# Nanobody recognition of a Nocardia hemerythrin-like protein

The surface covered by the starting nanobody comprised two helical stretches and neighboring loop residues of a hemerythrin-like domain-containing protein from Nocardia. All structures, and all gains, losses and neutral effects described here, were computed rather than measured.

Target sequence: MSRQEHFTAAQAVRKDRREVYTQYVTSFMDLDGQLTTISAALNAHPPDRAAIAAEMNKLPQFMQSHLRAEAAVRIVGSEMGPLLARRDRALTAMQAEPGSSLAVVRSYLDDHPGALTDDDEWRRVATVGITAIQKLLNDTSIDEIAERARADLGSG

Starting nanobody sequence: QVQLVESGGGLVQAGGSLRLSCAASGITFRIYYMGWYRQAPGKERELVAGIFVGVDTTYYADSVKGRFTISRDNAKNTVYLQMNSLKPEDTAVYYCAAKLSGFGGSDYWGQGTQVTVSS

Predicted complex (target, then binder):
């Protein structure tokens, strides 16, 4: 294989990785944006059950897109593995950690099908959800992911 | 208004069994961590067993594993502690607690029920 053929093959591999990483970063931003929207809905006074439920019901779509994009990053053999694992753990905790996740909010809403009252119990439940989202947003940042992706693409 | 009411305590011989109940009212039961704590004379209050009601995840102190079982009945907003193979060391006042943010702190407590295990 000629020197030019090896160079062209290396460029094609790098272009494929760039496309995969761009899709991952986009899905990351979209998911965090939706989580921020959910957090704002939880913080509303008075609470709007329909708005909260509507925004939370969108979350599976964002999660699915993000997980598909993550799988593509793993397939192309990247050095992003530790950051992906940290994101995976943070997402799992935000959704399902007993007593300190969005699951608390979902369980509350399931038991309260009518209008929400802005009472002490609701405010504590909303705070659990807001805190779970904030912890995820703090534990994994788009800047760190983008920096690692650029390093993976540029330094080989 | 929130109430936690314990029942089922009493005097029992070593090797015997008791079942404690904690009936909760005024809370959204499924979102809570419900715990049984005990305090023996001269000792600090300690967690015995707990349950995240909504996901049915349980925890036990090492001293009671295999002998005590925590459970819940969501229809009755009630948590149970089945205590088998009781020992004199299990003698204590047993308290029910309901906590929203995991294991830390306490939000609501019952009045306690005495368990006395004689030799």
């Amino acid at each position: 294989m000629s020197r030019q053929e090896h160079f062209t093959a290396a460029q094609a591999v790098r272009k494929d990785r760039r496309e995969v990483y761009t899709q991952y970063v986009t899905s990351f931003m979209d998911l965090d944006g939706q989580l921020t929207t959910i957090s704002a809905a939880l913080n509303a006074h008075p609470p709007d059950r329909a708005a909260i439920a509507a925004e939370m019901n969108k979350l599976p779509q964002f999660m699915q897109s993000h997980l598909r994009a993550e799988a593509a990053v793993r397939i192309v053999g990247s050095e992003m593995g530790p950051l992906l694992a940290r994101r995976d753990r943070a997402l799992t905790a935000m959704q399902a950690e007993p007593g300190s996740s969005l699951a608390v909010v979902r369980s509350y809403l399931d038991d309260h099908p009518g209008a929400l009252t802005d009472d002490d119990e609701w405010r504590r439940v909303a705070t659990v959800g807001i805190t779970a989202i904030q912890k995820l947003l703090n534990d994994t940042s788009i800047d760190e992911i983008a920096e690692r992706a650029r390093a993976d693409l540029g330094s080989g | 208004q929130v109430q936690l009411v314990e029942s089922g305590g009493g005097l029992v011989q070593a090797g015997g069994s008791l079942r404690l109940s904690c009936a909760a009212s005024g809370i959204t039961f499924r979102i809570y961590y419900m715990g049984w704590y005990r305090q023996a004379p001269g000792k600090e209050r300690e967690l015995v067993a707990g349950i995240f009601v909504g996901v049915d995840t349980t925890y036990y102190a090492d001293s009671v594993k295999g002998r005590f079982t925590i459970s819940r009945d969501n229809a009755k907003n009630t948590v149970y502690l089945q205590m088998n193979s009781l020992k004199p060391e299990d003698t204590a006042v047993y308290y029910c607690a309901a906590k929203l943010s995991g294991f830390g702190g306490s939000d609501y407590w019952g009045q306690g029920t005495q368990v006395t295990v004689s030799s």

Residues were numbered sequentially along each chain, not by an antibody scheme. In the binder's first complementarity-determining region (CDR1), Thr28, Arg30, Ile31 and Tyr32 engaged a patch formed by target Ser107, Tyr108, Asp111, His112 and Glu121. CDR2 lay against target Pro98 and Gly99, while Leu100 of CDR3 met target Arg124. Each variant carried substitutions in the binder and was compared with the current lead from which it was made, initially the starting design.

## CDR2 and the target loop

Phe52→Tyr in CDR2 was predicted to be strongly deleterious. The phenylalanine had rested against target Pro98 and Gly99, whereas the variant could not be placed reliably on the target. The added hydroxyl may have been hard to accommodate against this loop, where neither residue offers a polar side chain.

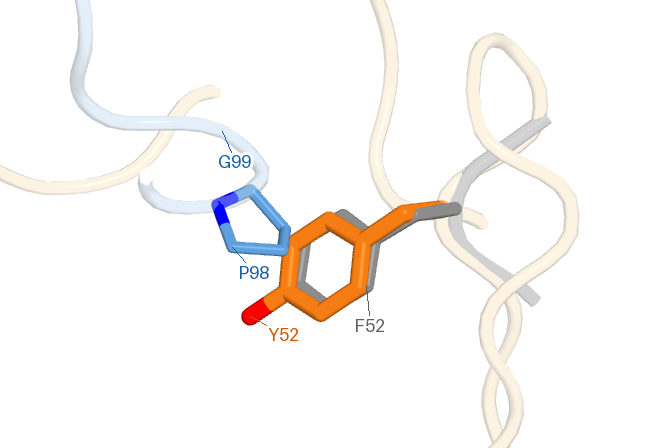
Binder Phe52→Tyr beside target Pro98 and Gly99, with the old side chain in gray, the new one in orange and target residues in blue. Only one of the repeated predictions is pictured each time, with dashes for its possible hydrogen bonds; the description keeps to bonds found in a majority of the models.

Combining Phe52→Tyr with Ser106→Glu in CDR3 also made predicted binding much weaker. Binder Ser106 had made no persistent contact, and a glutamate there did not restore a well-defined complex to the tyrosine variant.

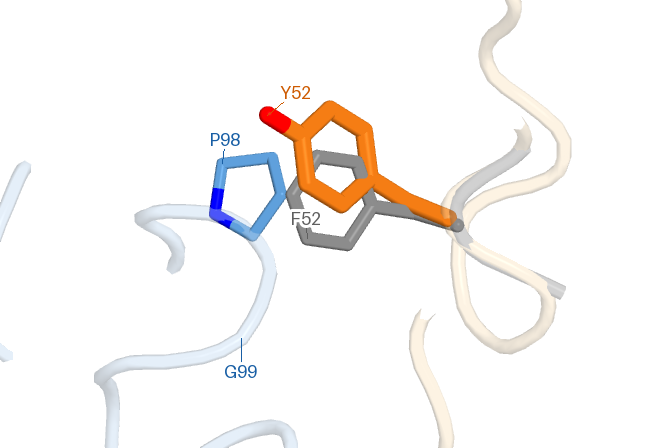
The Phe52→Tyr substitution of the double variant, with target Pro98 and Gly99.

## The CDRs across the helical face and its edge

Phe103→Tyr with Ser106→Glu, both in CDR3, was predicted to be neutral. Neither original residue had engaged the target consistently. In the variant, Tyr103 lay against target Thr127, and Glu106 formed a backbone hydrogen bond with target Arg124, but no salt bridge. These new contacts brought no net advantage, and the pair was not retained.

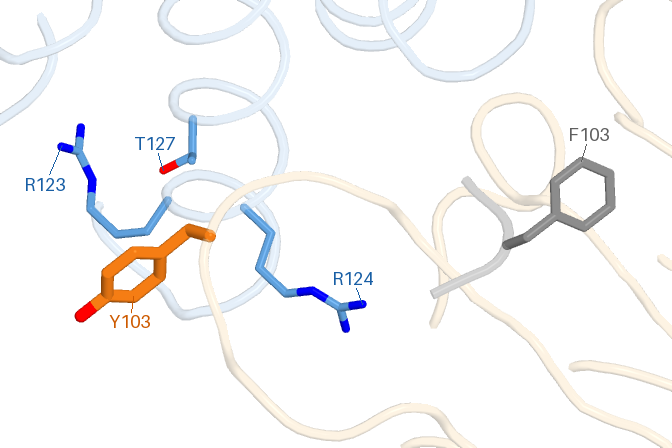
Binder Phe103→Tyr with target Arg123, Arg124 and Thr127.

The calculation strongly disfavored Ile31→Met in CDR1 together with Asp107→Tyr in CDR3. Binder Ile31 had packed against target Ser107 and Tyr108, while binder Asp107 had only grazed target Arg124. The variant had no dependable binding geometry. A flexible methionine might fit the helix less snugly than a branched isoleucine, but either substitution could have been responsible.

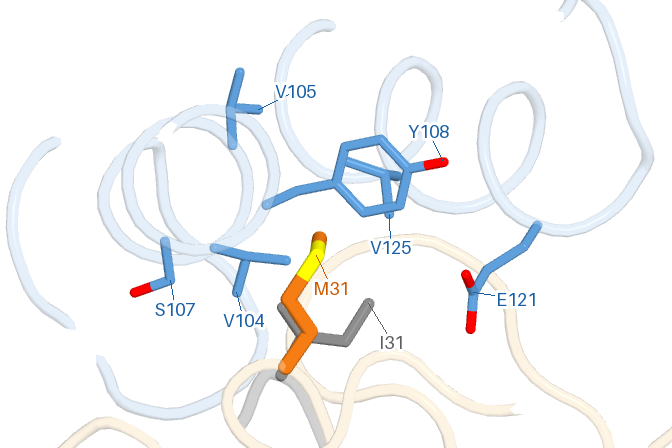
Binder Ile31→Met among target residues including Val104, Ser107 and Tyr108.

With Ser101→Leu in CDR3, the nanobody was predicted to bind far worse. The serine had made only glancing contact with target Gly99 and Val128, yet its replacement left the complex poorly defined. Taken alone, this could have reflected either crowding or loss of the hydroxyl.

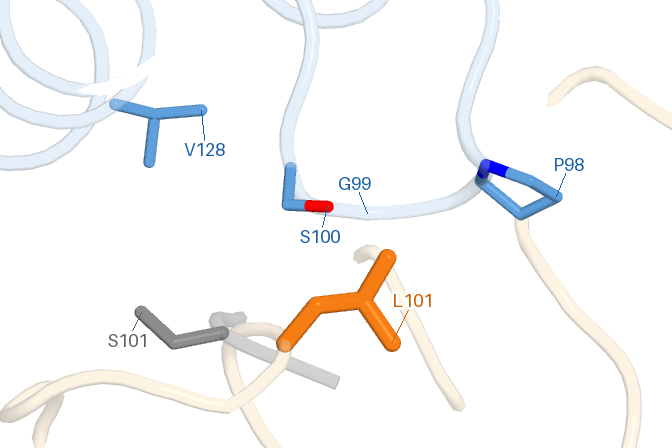
Binder Ser101→Leu with target Pro98, Gly99, Ser100 and Val128.

Ser101→Ala was likewise predicted to be highly deleterious, again without a credible placement. Because alanine is small, bulk could not explain both results. The serine hydroxyl may instead have helped shape CDR3, a role its sparse target contacts would not reveal.

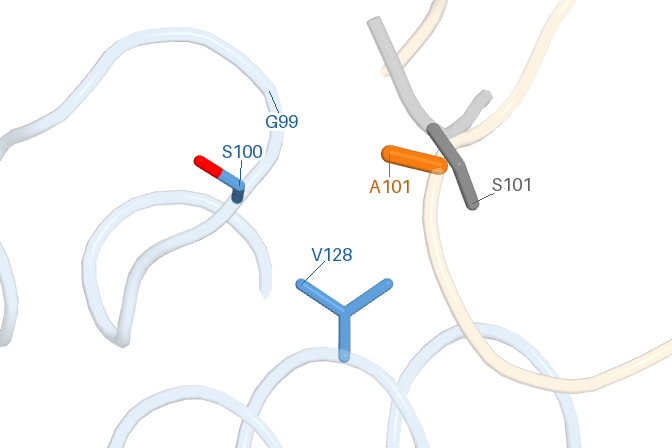
Binder Ser101→Ala with target Gly99, Ser100 and Val128.

Asp107→Pro made the starting design much less likely to bind, by the model. The aspartate had scarcely reached target Arg124, so its contacts did not explain why the variant lacked a clear binding mode. Proline restricts the backbone and may have altered the conformations available to this CDR3.

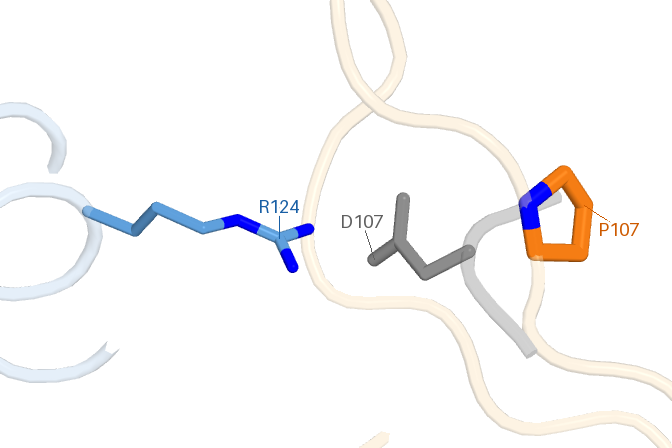
Binder Asp107→Pro near target Arg124.

Val55→Glu in CDR2, paired with Asp107→Ser, gave much weaker predicted binding. The valine had made nonpolar contact with target Pro98, and no trustworthy arrangement emerged for the variant. A carboxylate would plausibly suit that proline ring poorly, although its effect could not be separated from the loss of binder Asp107. The starting design remained the current lead.

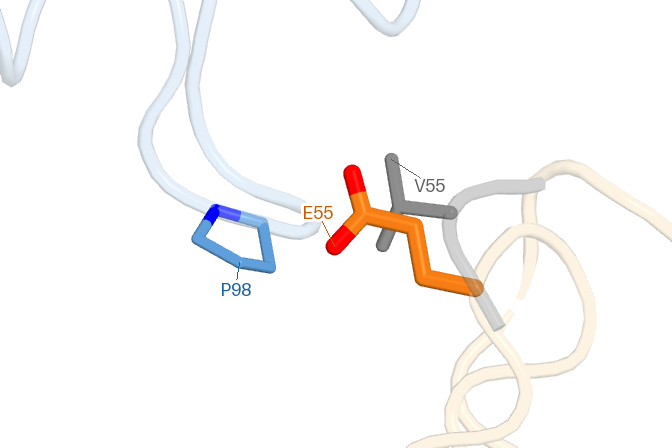
Binder Val55→Glu beside target Pro98.

Phe103→Tyr with Gly105→Leu in CDR3 was predicted to be strongly beneficial. Neither position had held a steady contact in the current lead. Now Leu105 packed against target Arg124 and Thr127, while Tyr103 rested on target Thr131 and formed a backbone hydrogen bond with it. Unlike glycine, leucine can cover the aliphatic parts of arginine and threonine, which may have anchored the loop to the helix.

Elsewhere, binder Ser101 gained a hydrogen bond between its backbone and that of target Gly99, along with packing against target Ser100, and binder Tyr108 settled against target Arg124. Both substitutions were carried forward in the current lead, although this comparison did not separate their contributions.

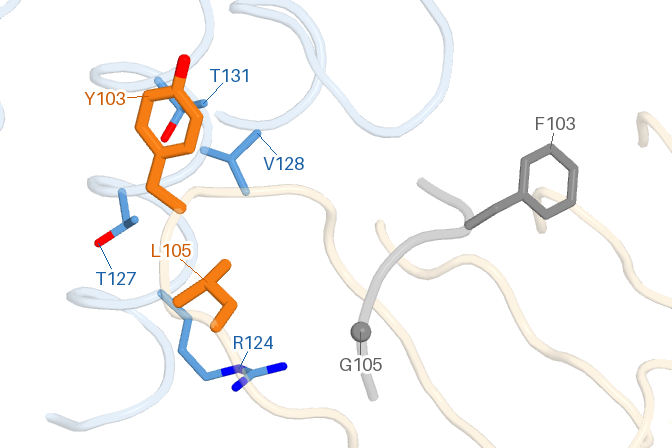
Binder Gly105→Leu and Phe103→Tyr with target Arg124, Thr127, Val128 and Thr131.

## CDR1 and the acidic residues

Arg30→Met with Tyr32→Thr was heavily disfavored by the calculation. Binder Arg30 had formed a salt bridge with target Asp111 and a hydrogen bond to the backbone of target Ser107, while binder Tyr32 had hydrogen-bonded to target Glu121. Methionine lacks the charge and threonine the reach, so either loss might explain why the model found no convincing complex.

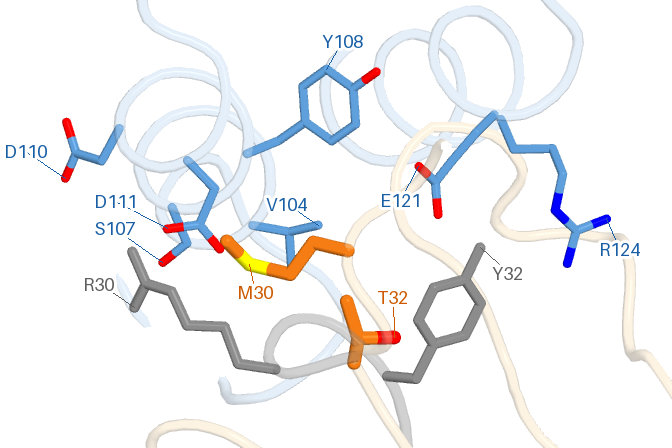
Binder Arg30→Met and Tyr32→Thr with target residues including Ser107, Asp111 and Glu121.

## CDR3 along the target helix

Asp107→Pro, now made alongside Tyr103 and Leu105, was predicted to be beneficial and entered the current lead. Like the aspartate, the proline only brushed target Arg124, although binder Tyr32 gained packing against target Glu121. Local contacts therefore did not explain the gain. Since the same substitution had been strongly disfavored in the starting design, its backbone restriction may have suited only the remodeled loop.

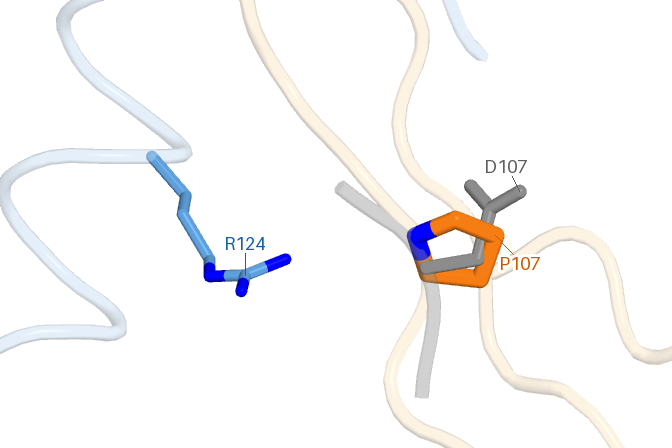
Asp107→Pro in the binder, shown with target Arg124.

The reversion Tyr103→Phe left predicted binding essentially unchanged. Phenylalanine kept both the backbone hydrogen bond and the packing with target Thr131 and also reached target Gln134. Meanwhile, binder Thr28 and Arg30 lost packing against target Tyr108 and Asp111, respectively. The hydroxyl thus appeared dispensable, pointing to Leu105 as the main source of the earlier paired gain. The current lead kept Tyr103.

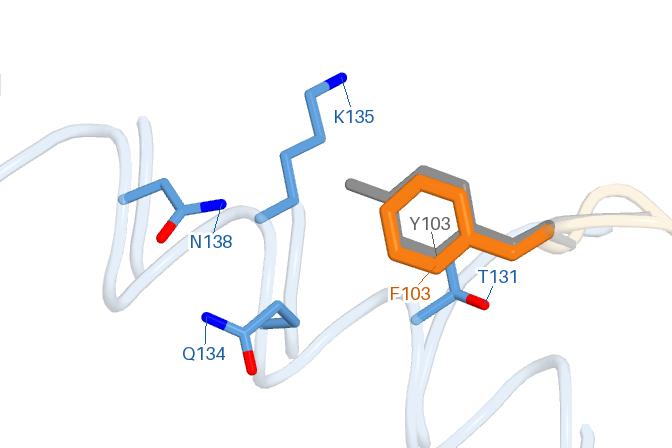
Binder Tyr103→Phe with target Thr131, Gln134, Lys135 and Asn138.

## The rim and center of the interface

Gly26→Lys in CDR1 made binding far less likely, by the model. The glycine had made only marginal contact with target Glu121, and despite that nearby negative charge, the lysine variant had no well-supported orientation. The contacts offered little explanation, but CDR1 may have needed the backbone freedom of glycine.

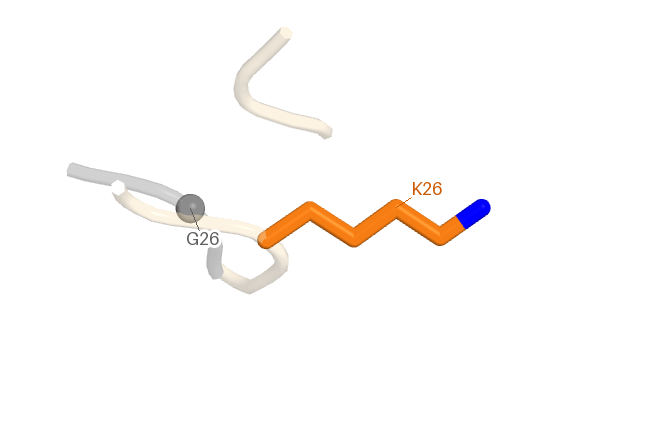
Close-up of binder Gly26→Lys.

The variant carrying Ile27→Val in CDR1 and Phe52→Leu in CDR2 was predicted to bind much worse, and its position on the target was uncertain. Binder Ile27 had only skimmed target Glu121, whereas Phe52 had covered target Pro98 and Gly99. A preference for a flat, nonpolar ring would fit both this result and the tyrosine variants, although a contribution from Val27 could not be excluded.

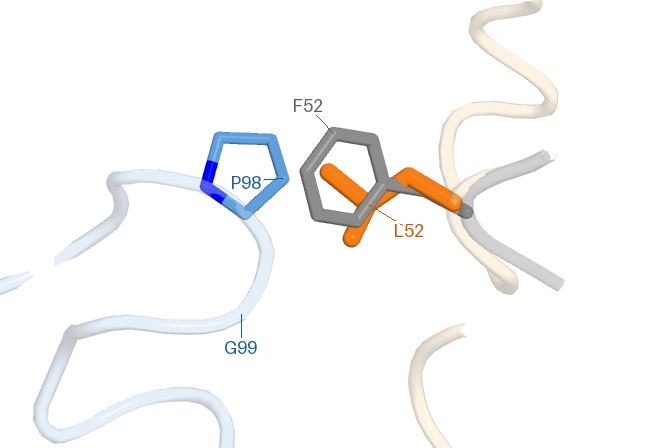
Binder Phe52→Leu beside target Pro98 and Gly99.

Leu100→Tyr in CDR3 was predicted to be severely deleterious. The leucine had nestled against target Arg124, Val125 and Val128, and no reliable complex was obtained with tyrosine. A longer, rigid side chain with a polar tip probably fitted this largely aliphatic site poorly.

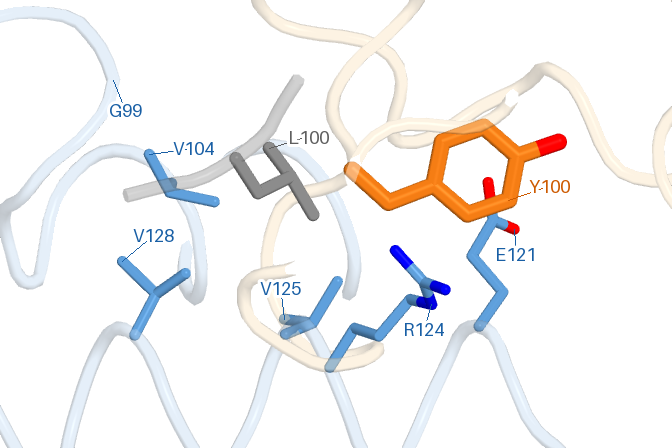
Binder Leu100→Tyr among target residues including Arg124, Val125 and Val128.

## The interface as a whole

The best design carried Phe103→Tyr, Gly105→Leu and Asp107→Pro. It was predicted to bind far better than the starting nanobody, and its interface was modeled with confidence.

Final nanobody sequence: QVQLVESGGGLVQAGGSLRLSCAASGITFRIYYMGWYRQAPGKERELVAGIFVGVDTTYYADSVKGRFTISRDNAKNTVYLQMNSLKPEDTAVYYCAAKLSGYGLSPYWGQGTQVTVSS

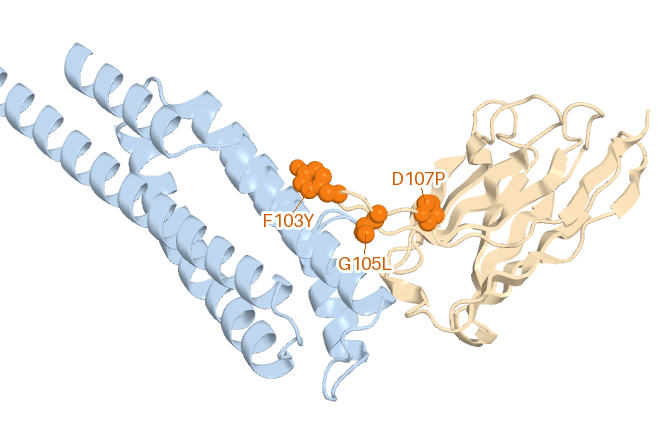
The whole final complex, with the target in pale blue, the binder in pale orange and side chains that differ from the start as orange spheres.

The predictions favored a CDR1 that matched the target's acidic residues, with hydrogen-bond donors at Thr28 and Tyr32 for target Glu121 and a positive charge at Arg30 for target Asp111. Beside them, the branched Ile31 packed against target Val104, Ser107 and Tyr108. In CDR2, the favored design kept the nonpolar Phe52 and Val55 over target Pro98.

In CDR3, the predictions favored aliphatic side chains at positions 100 and 105 along the target helix from Arg124 to Val128, serine at 101, and either phenylalanine or tyrosine at 103. Binder Ser106 and Tyr108 added hydrogen bonds to target Arg124, with Tyr108 also reaching target Asp120. Proline at binder position 107 was favored only after the loop had gained its new contacts. The calculations argued against tyrosine at binder positions 52 or 100, against removing the polar groups of Arg30 and Tyr32 together, and against treating lightly contacting residues such as Gly26 and Ser101 as free to change.